Designing a minibinder against a Rhodovulum Hint domain protein

A positively charged arginine, set in a loop near an aspartate and a patch of phenylalanines, marks this site on the Hedgehog/Intein (Hint) domain-containing protein from Rhodovulum. All structures and binding effects described here are computed, not measured.

Target sequence: MTDPSSIRGFRDCATPPGGSRGWALPGFGPMTRITTDFGDFPAQTLRVGDRVRTRRGPFKRIAWLDRVLLDEGFLALHPEALPVLIRPSAFGAGLPARDVVVSPGQRIHGPRMQPGARPQAAGQLTSGPRIMRKPELVFTYTLFHCDELVDIHVEGLWMPIPPRAPLPSAED

Starting binder, a helical design of 82 residues: DRRRAFFKIFHALYRLLEQGALNPDELDFDKIRALLRAAKAEAGSKEVFRLHARFIVSRFADYMDQKTFSKLVDIIFEVEDE

Predicted structure:
């Protein structure tokens, strides 16, 4: 069993709205395909040193990666950690082309990436019929960063991955 | 030669995975592990092994349940780390 508060080297700058302790950490479902320099691969196949496509140019190496298992007992007590399913065409025709499964804290850029527009957490997007919380008894997230803020490519969507955060008390 | 042996091993792996996609209960994980060990021995580097093992298993991702696929990925990582 993994406690989300125990995940080292990664930090989300914002808590989800709603007044409860939500799942703020970014993360990818095991079958969600992430674009690398050798093609699109399920997140669970990634390791440190793999190079992911970034929006601003060069592929960037995964510097840190972990997998967080959410077991049945944890999810029964913390349904706010359940993943978000993004069905095909949720962001317009063919975007994404496949199911995308991410944590509710994973931020996603809108498809037009308008200047000044901020990415929204997946958990804030569930008002439509194509984006929903996915019921699971057990679930694993893949979490990673590239030592710097990057936007990675996931089925045509761009998603920010924050850099390694300093220790929480030191940053405050 | 070593390249020919390497790709023959992955062809055998592909056929086992193809059969397992049709009949998941018939998937022989011990044989898959043995083939992956043989492929690693012929690969010349961990990176070449992982790339090809990942490529071939990922081609079946849409045809296997998530539990079976995750077990295959775990086996690839275990063999890589031996």
């Amino acid at each position: 069993m993994t406690d989300p508060s125990s995940i080292r080297g990664f930090r989300d700058c914002a808590t989800p709205p709603g007044g409860s302790r939500g799942w703020a950490l970014p993360g990818f479902g095991p079958m969600t395909r992430i674009t690398t320099d050798f093609g699109d691969f399920p997140a669970q196949t990634l390791r440190v040193g793999d190079r992911v496509r970034t929006r601003r140019g060069p592929f960037k190496r995964i510097a840190w990666l972990d997998r967080v298992l959410l077991d049945e007992g944890f999810l029964a007590l913390h349904p706010e950690a359940l993943p978000v399913l993004i069905r095909p065409s949720a962001f317009g025709a063919g975007l994404p082309a496949r199911d995308v499964v991410v944590s509710p804290g994973q931020r996603i850029h809108g498809p037009r990436m308008q200047p000044g527009a901020r990415p929204q957490a997946a958990g804030q997007l569930t008002s439509g019929p194509r984006i929903m919380r996915k019921p699971e008894l057990v679930f694993t997230y893949t979490l990673f960063h590239c030592d710097e803020l990057v936007d990675i490519h996931v089925e045509g969507l761009w998603m920010p991955i924050p850099p390694r955060a300093p220790l929480p008390s030191a940053e405050d | 030669d070593r390249r020919r042996a390497f790709f023959k091993i992955f062809h055998a792996l592909y056929r086992l995975l193809e059969q397992g996609a049709l009949n998941p209960d018939e998937l022989d994980f011990d044989k898959i592990r043995a083939l992956l060990r043989a492929a690693k021995a012929e690969a010349g580097s961990k990176e070449v092994f992982r790339l090809h093992a990942r490529f071939i298993v990922s081609r079946f991702a849409d045809y296997m349940d998530q539990k079976t696929f995750s077990k295959l990925v775990d086996i690839i990582f275990e063999v890589e780390d031996e």

That arginine is target Arg47. At the start, binder helix 3 lies across target Phe38, Phe41 and Asp50, helix 4 covers target Met31, Pro42 and Gln44, and both reach target Thr45 and Arg47. Each mutant is made from the best design so far and compared with it.

1. What does Q19K, in binder helix 1, do to predicted binding? Result: The mutant is predicted to bind better, and Q19K is carried forward. Neither the glutamine nor the lysine keeps up a contact with the target, so the contacts do not explain the gain.

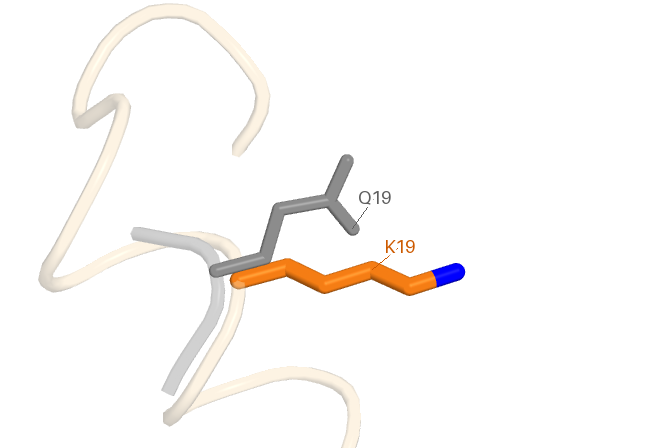
Q19K, with the old side chain gray and the new one orange; target residues, blue in close-ups, are too distant to appear here. Only one of the repeated predictions is pictured each time, with dashes for its possible hydrogen bonds; some don't hold up in repeat predictions, and the text doesn't count them.

2. How does the binder fare with R54D in helix 3? Result: Predicted binding is greatly reduced, and the mutation is dropped. Binder Arg54 rests against target Phe41 and Thr45, hydrogen-bonds to the Thr45 backbone and forms a salt bridge with target Asp50. The mutant cannot be placed reliably on the target. Aspartate probably lacks the reach for these contacts, and its charge may repel Asp50.

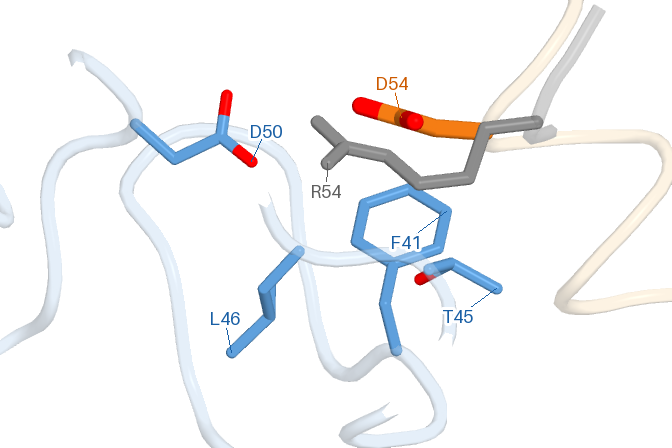
R54D laid onto the earlier design's pose, with target Phe41, Thr45, Leu46 and Asp50.

3. What follows from S58A/S70D/V73T, spanning helices 3 and 4? Result: This mutant is far less likely to bind, by the model, and is set aside. Beforehand, binder Ser58 touches target Phe41 and hydrogen-bonds through its backbone to target Arg33, binder Ser70 hydrogen-bonds to target Gln44, and binder Val73 sits against target Gln44 and Thr45. Afterward no dependable arrangement emerges, and the blame cannot be assigned to one mutation.

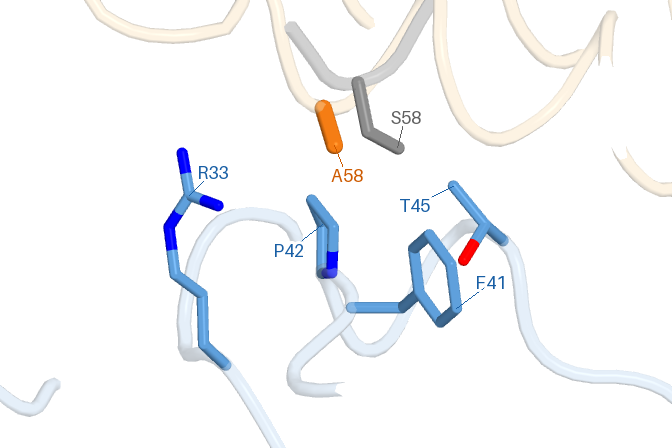
S58A, with target Arg33, Phe41, Pro42 and Thr45.

4. What is the effect of S58T alone, in helix 3? Result: Predicted binding is improved, and S58T joins the best design so far. Binder Thr58 gives up the backbone hydrogen bond to target Arg33 but touches target Pro42 as well as Phe41, while binder Asp62 gains a salt bridge with Arg33. Threonine's extra methyl group may fit these nonpolar rings more snugly, and the new charge pair may also contribute.

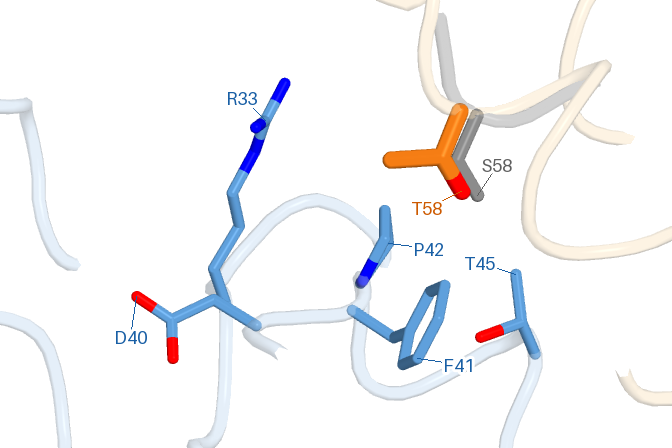
S58T, with target Arg33, Asp40, Phe41, Pro42 and Thr45.

5. Does D81E, in helix 4, change the prediction? Result: The mutant is predicted to bind worse, so binder Asp81 stays. Its salt bridge with target Arg47 disappears, and glutamate finds no lasting partner. Despite some new contacts elsewhere, binder Arg50 also loses target Asp50, and binder Phe69 leaves target Gln44 and Thr45. Since the charge is the same, side-chain length seems to matter here.

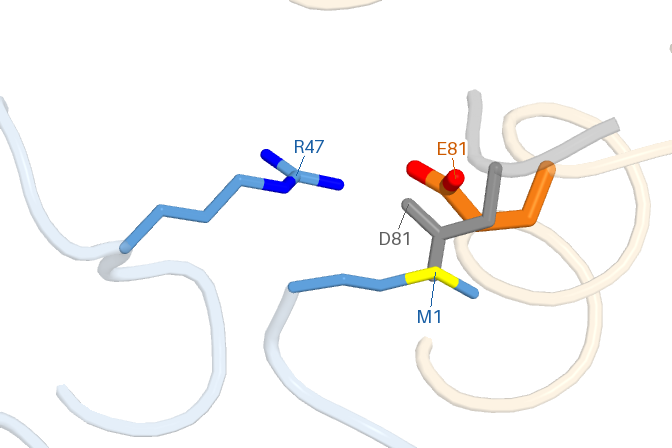
D81E, with target Met1 and Arg47.

6. What happens with R54L in helix 3? Result: By the model, the mutant is far less likely to bind, and binder Arg54 is retained. No trustworthy bound structure is found. Leucine is nonpolar, like arginine's stem, but cannot supply the hydrogen bond to target Thr45 or the salt bridge with target Asp50. Together with R54D, this suggests a need for a long, positively charged side chain.

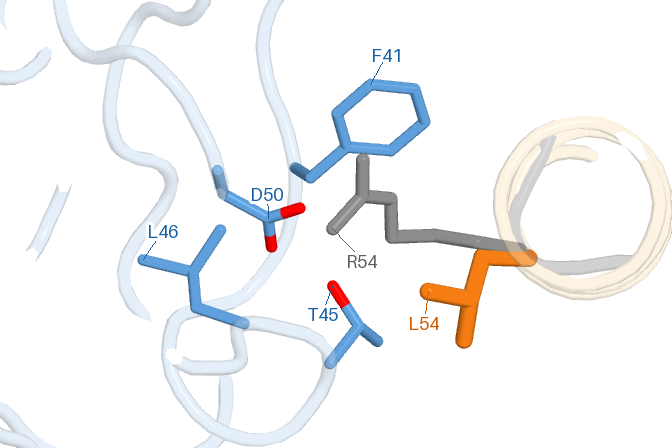
R54L laid onto the earlier design's pose, with target Phe41, Thr45, Leu46 and Asp50.

7. How does E47F/T58Q/F69I, in helices 3 and 4, compare? Result: It is predicted to bind much worse and is discarded. Binder Phe47 reaches target Phe38, where the glutamate had no regular partner, and binder Gln58 trades target Pro42 for a hydrogen bond to the target Asp40 backbone. Binder Ile69 keeps target Met31 but loses Pro42, Gln44 and Thr45. Reduced coverage of that patch may outweigh the gains, though no mutation is tested alone.

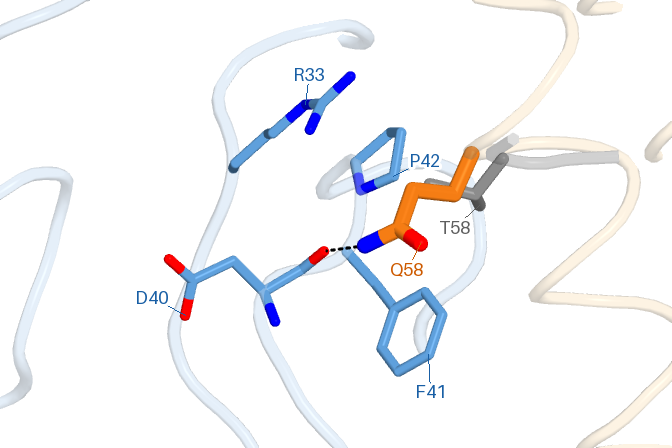
T58Q, with target Arg33, Asp40, Phe41 and Pro42.

8. What comes of L51M/T58I/A61L, all in helix 3? Result: Predicted binding is reduced, and none is kept. Binder Met51 loses leucine's contact with target Phe38, binder Ile58 holds target Phe41 and Pro42, and binder Leu61 presses against target Met31, Arg33 and Pro42, a surface alanine hardly reaches. Among other shifts, binder Arg50 parts from target Asp50 and binder Arg54 from target Thr45. Added bulk at one end of the helix may unsettle the other.

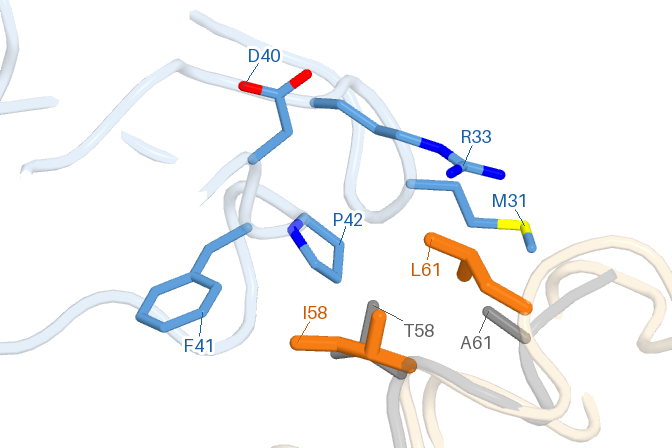
T58I and A61L, with target Met31, Arg33, Asp40, Phe41 and Pro42.

9. What does the charge reversal R50E do in helix 3? Result: The mutant is less likely to bind, by the model, and is not adopted. Binder Arg50 lies against target Arg47 despite their like charges, and pairs with target Asp50. Glutamate might seem a natural partner for Arg47, yet it only grazes it and forfeits the Asp50 bridge. That bridge appears to be worth the nearby repulsion.

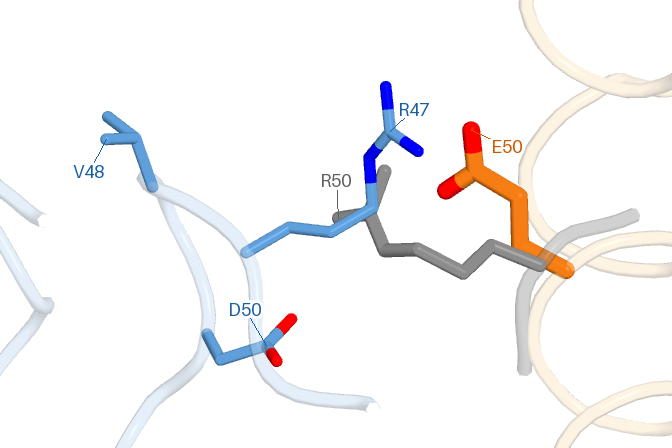
R50E, with target Arg47, Val48 and Asp50.

10. How does the design respond to R50L/T58Y/S70P, across helices 3 and 4? Result: Predicted binding is sharply reduced, and the mutant is dropped. With no reliable placement, there are no new contacts to compare. Leucine cannot form the bridge to target Asp50, tyrosine may crowd target Phe41 and Pro42, and proline removes the hydroxyl that bonds to target Gln44 and may kink the helix. Any of these could be responsible.

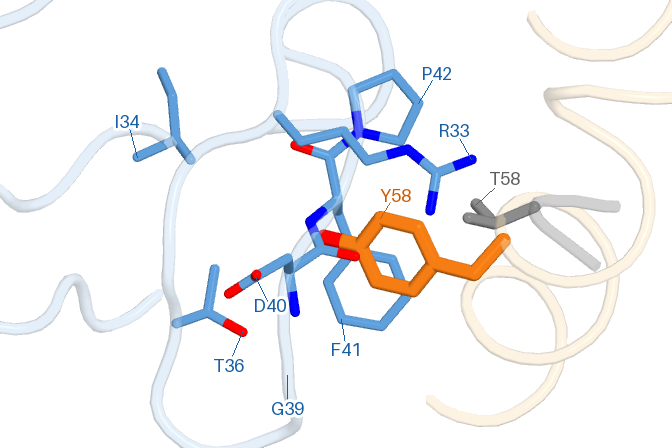
T58Y laid onto the earlier design's pose, with target residues including Arg33, Asp40, Phe41 and Pro42.

11. What is the effect of E47D/S70I/F77D, in helices 3 and 4? Result: The mutant is predicted to bind better and becomes the best design so far. Binder position 47 still has no stable contact. Binder Ile70 replaces serine's hydrogen bond to target Gln44 with close contact against Gln44 and Pro30. Binder Asp77 forms a salt bridge with target Arg47, where phenylalanine leaned on Thr45 and Arg47. Elsewhere, binder Arg50 takes over from Arg54 in bonding to the target Thr45 backbone, and binder Thr58 exchanges target Phe41 for a backbone bond to Arg33. Charge pairing and nonpolar contact plausibly both help, but the credit cannot be divided.

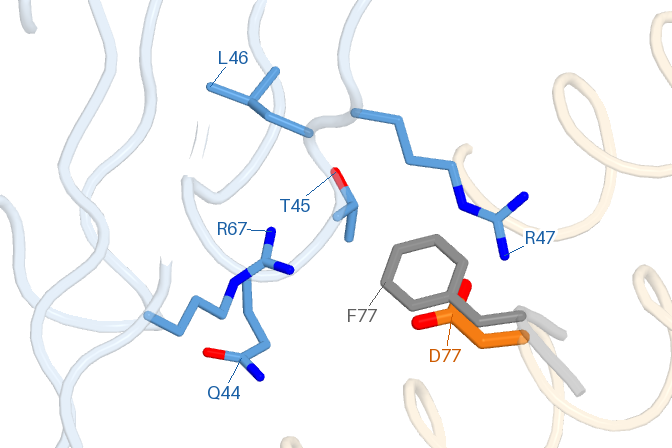
F77D, with target Gln44, Thr45, Leu46, Arg47 and Arg67.

12. How does Q66E, in helix 4, fare? Result: Predicted binding is essentially unchanged, and binder Gln66 remains. Both side chains lie against target Pro30 and Phe139. Glutamate brings a like charge near target Glu136 without evident cost, perhaps because its similar shape preserves the fit.

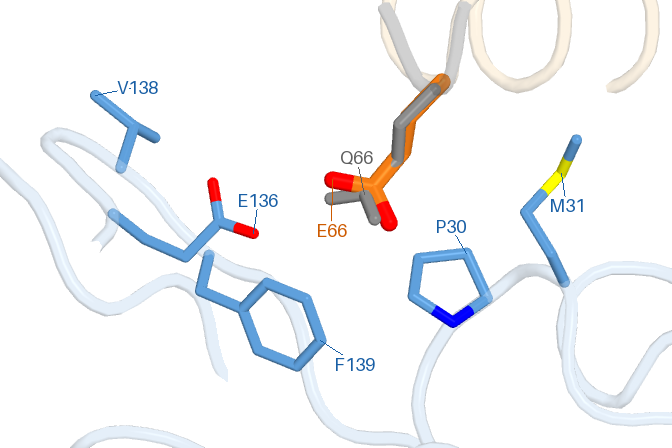
Q66E, with target Pro30, Met31, Glu136, Val138 and Phe139.

13. What follows from A38K in helix 2? Result: The mutant is about as likely to bind, by the model, and is not carried forward. Neither alanine nor lysine consistently touches the target, which fits the lack of effect.

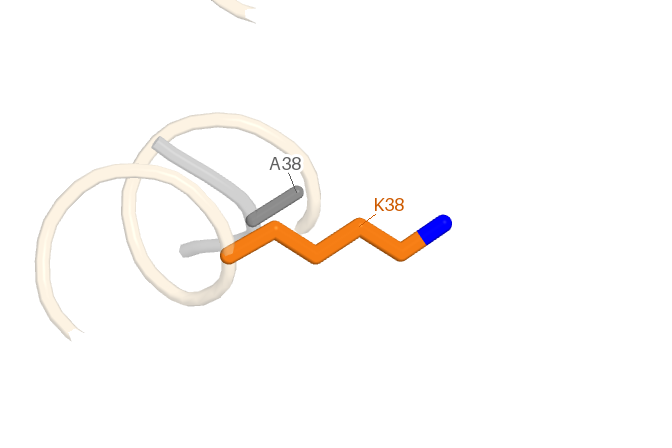
A38K, with no target residue near enough to be drawn.

14. What happens with F55W in helix 3? Result: It is predicted to bind about equally well, so binder Phe55 stays. Phenylalanine sits against target Phe41, whereas the larger tryptophan only brushes it. This particular contact therefore seems to tolerate some loosening.

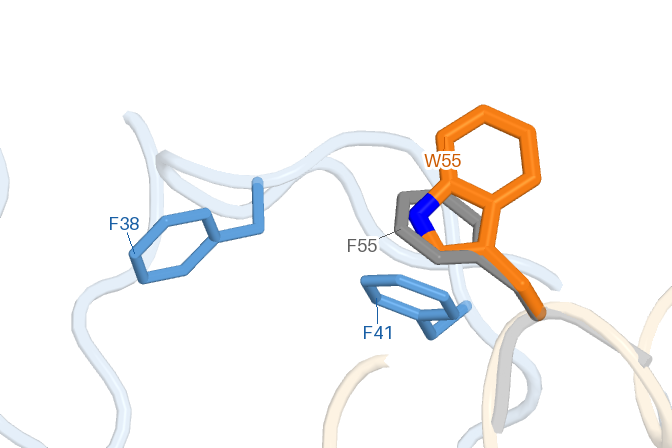
F55W, with target Phe38 and Phe41.

15. How does R50K/L51F/F55Y, in helix 3, compare? Result: The mutant is predicted to bind far worse and is rejected. Binder Lys50 keeps the bridge to target Asp50 but loses arginine's contact with target Arg47, and the bond to the target Thr45 backbone returns to binder Arg54. Binder Phe51 still meets target Phe38, while binder Tyr55 scarcely reaches target Phe41. Lysine's lack of a flat guanidinium group may matter, but the mutations are not separated.

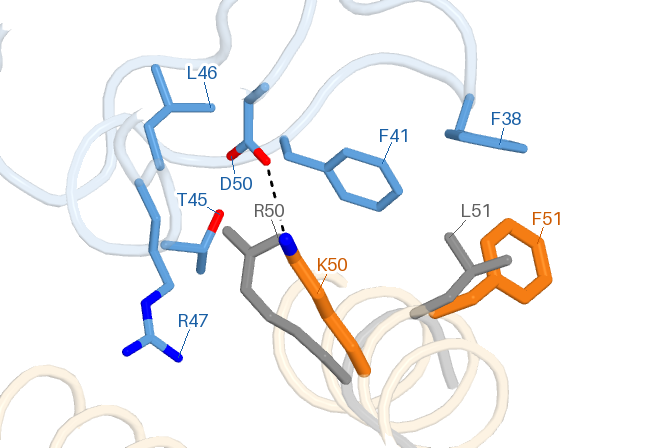
R50K and L51F, with target Phe38, Phe41, Thr45, Arg47 and Asp50.

16. What does F69W do in helix 4? Result: Predicted binding is reduced, and binder Phe69 is kept. Tryptophan retains target Met31, Pro42 and Gln44 and adds Pro30 and Thr45, so the contacts alone do not explain the decline. Touching more of the target need not mean a better fit.

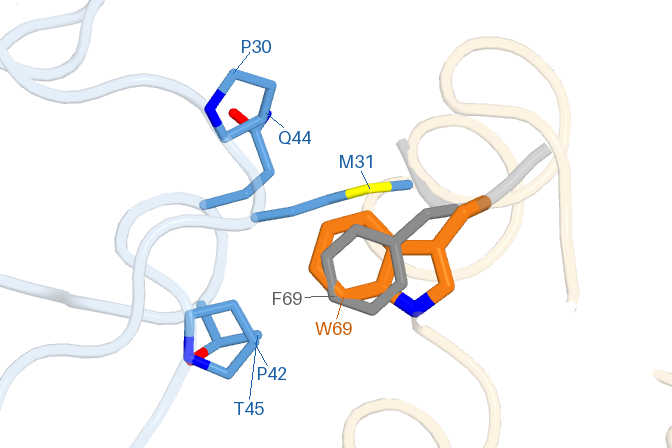
F69W, with target Pro30, Met31, Pro42, Gln44 and Thr45.

The best design overall is mutant 11, which carries Q19K/E47D/S58T/S70I/F77D. It is predicted to bind far better than the starting binder, and its interface is modelled with confidence.

Final sequence: DRRRAFFKIFHALYRLLEKGALNPDELDFDKIRALLRAAKAEAGSKDVFRLHARFIVTRFADYMDQKTFIKLVDIIDEVEDE

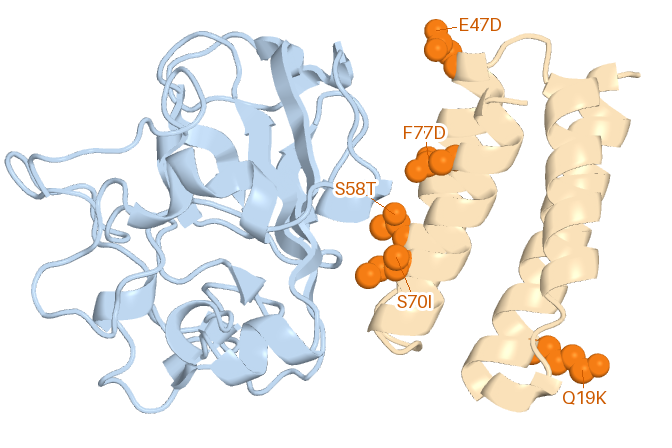
The whole final complex, with the target pale blue, the binder pale orange and the side chains that differ from the start as orange spheres.

On binder helix 3, the predictions favor arginine at positions 50 and 54, both pairing with target Asp50 and reaching Thr45. Position 54 is especially sensitive. Binder Leu51 and Phe55 provide nonpolar cover for target Phe38 and Phe41, with tryptophan tolerated at 55. Compact threonine is preferred at binder position 58, beside target Pro42, and binder Asp62 in the following loop pairs with target Arg33 and Arg98.

On helix 4, the favored design surrounds target Arg47 with acidic side chains: binder Asp77, Glu80 and Asp81. Binder Phe69, Ile70 and Val73 lay a nonpolar face over target Pro30, Met31, Pro42, Gln44 and Thr45, while binder position 66 accepts glutamine or glutamate. Away from the interface, binder Lys19 is favored for reasons the contacts do not reveal.

The predictions argue against making binder position 50 acidic, removing the arginine at 54, lengthening Asp81 or enlarging Phe69. Alanine or larger side chains at 58 and proline at 70 are also suspect, though they appear only alongside other mutations.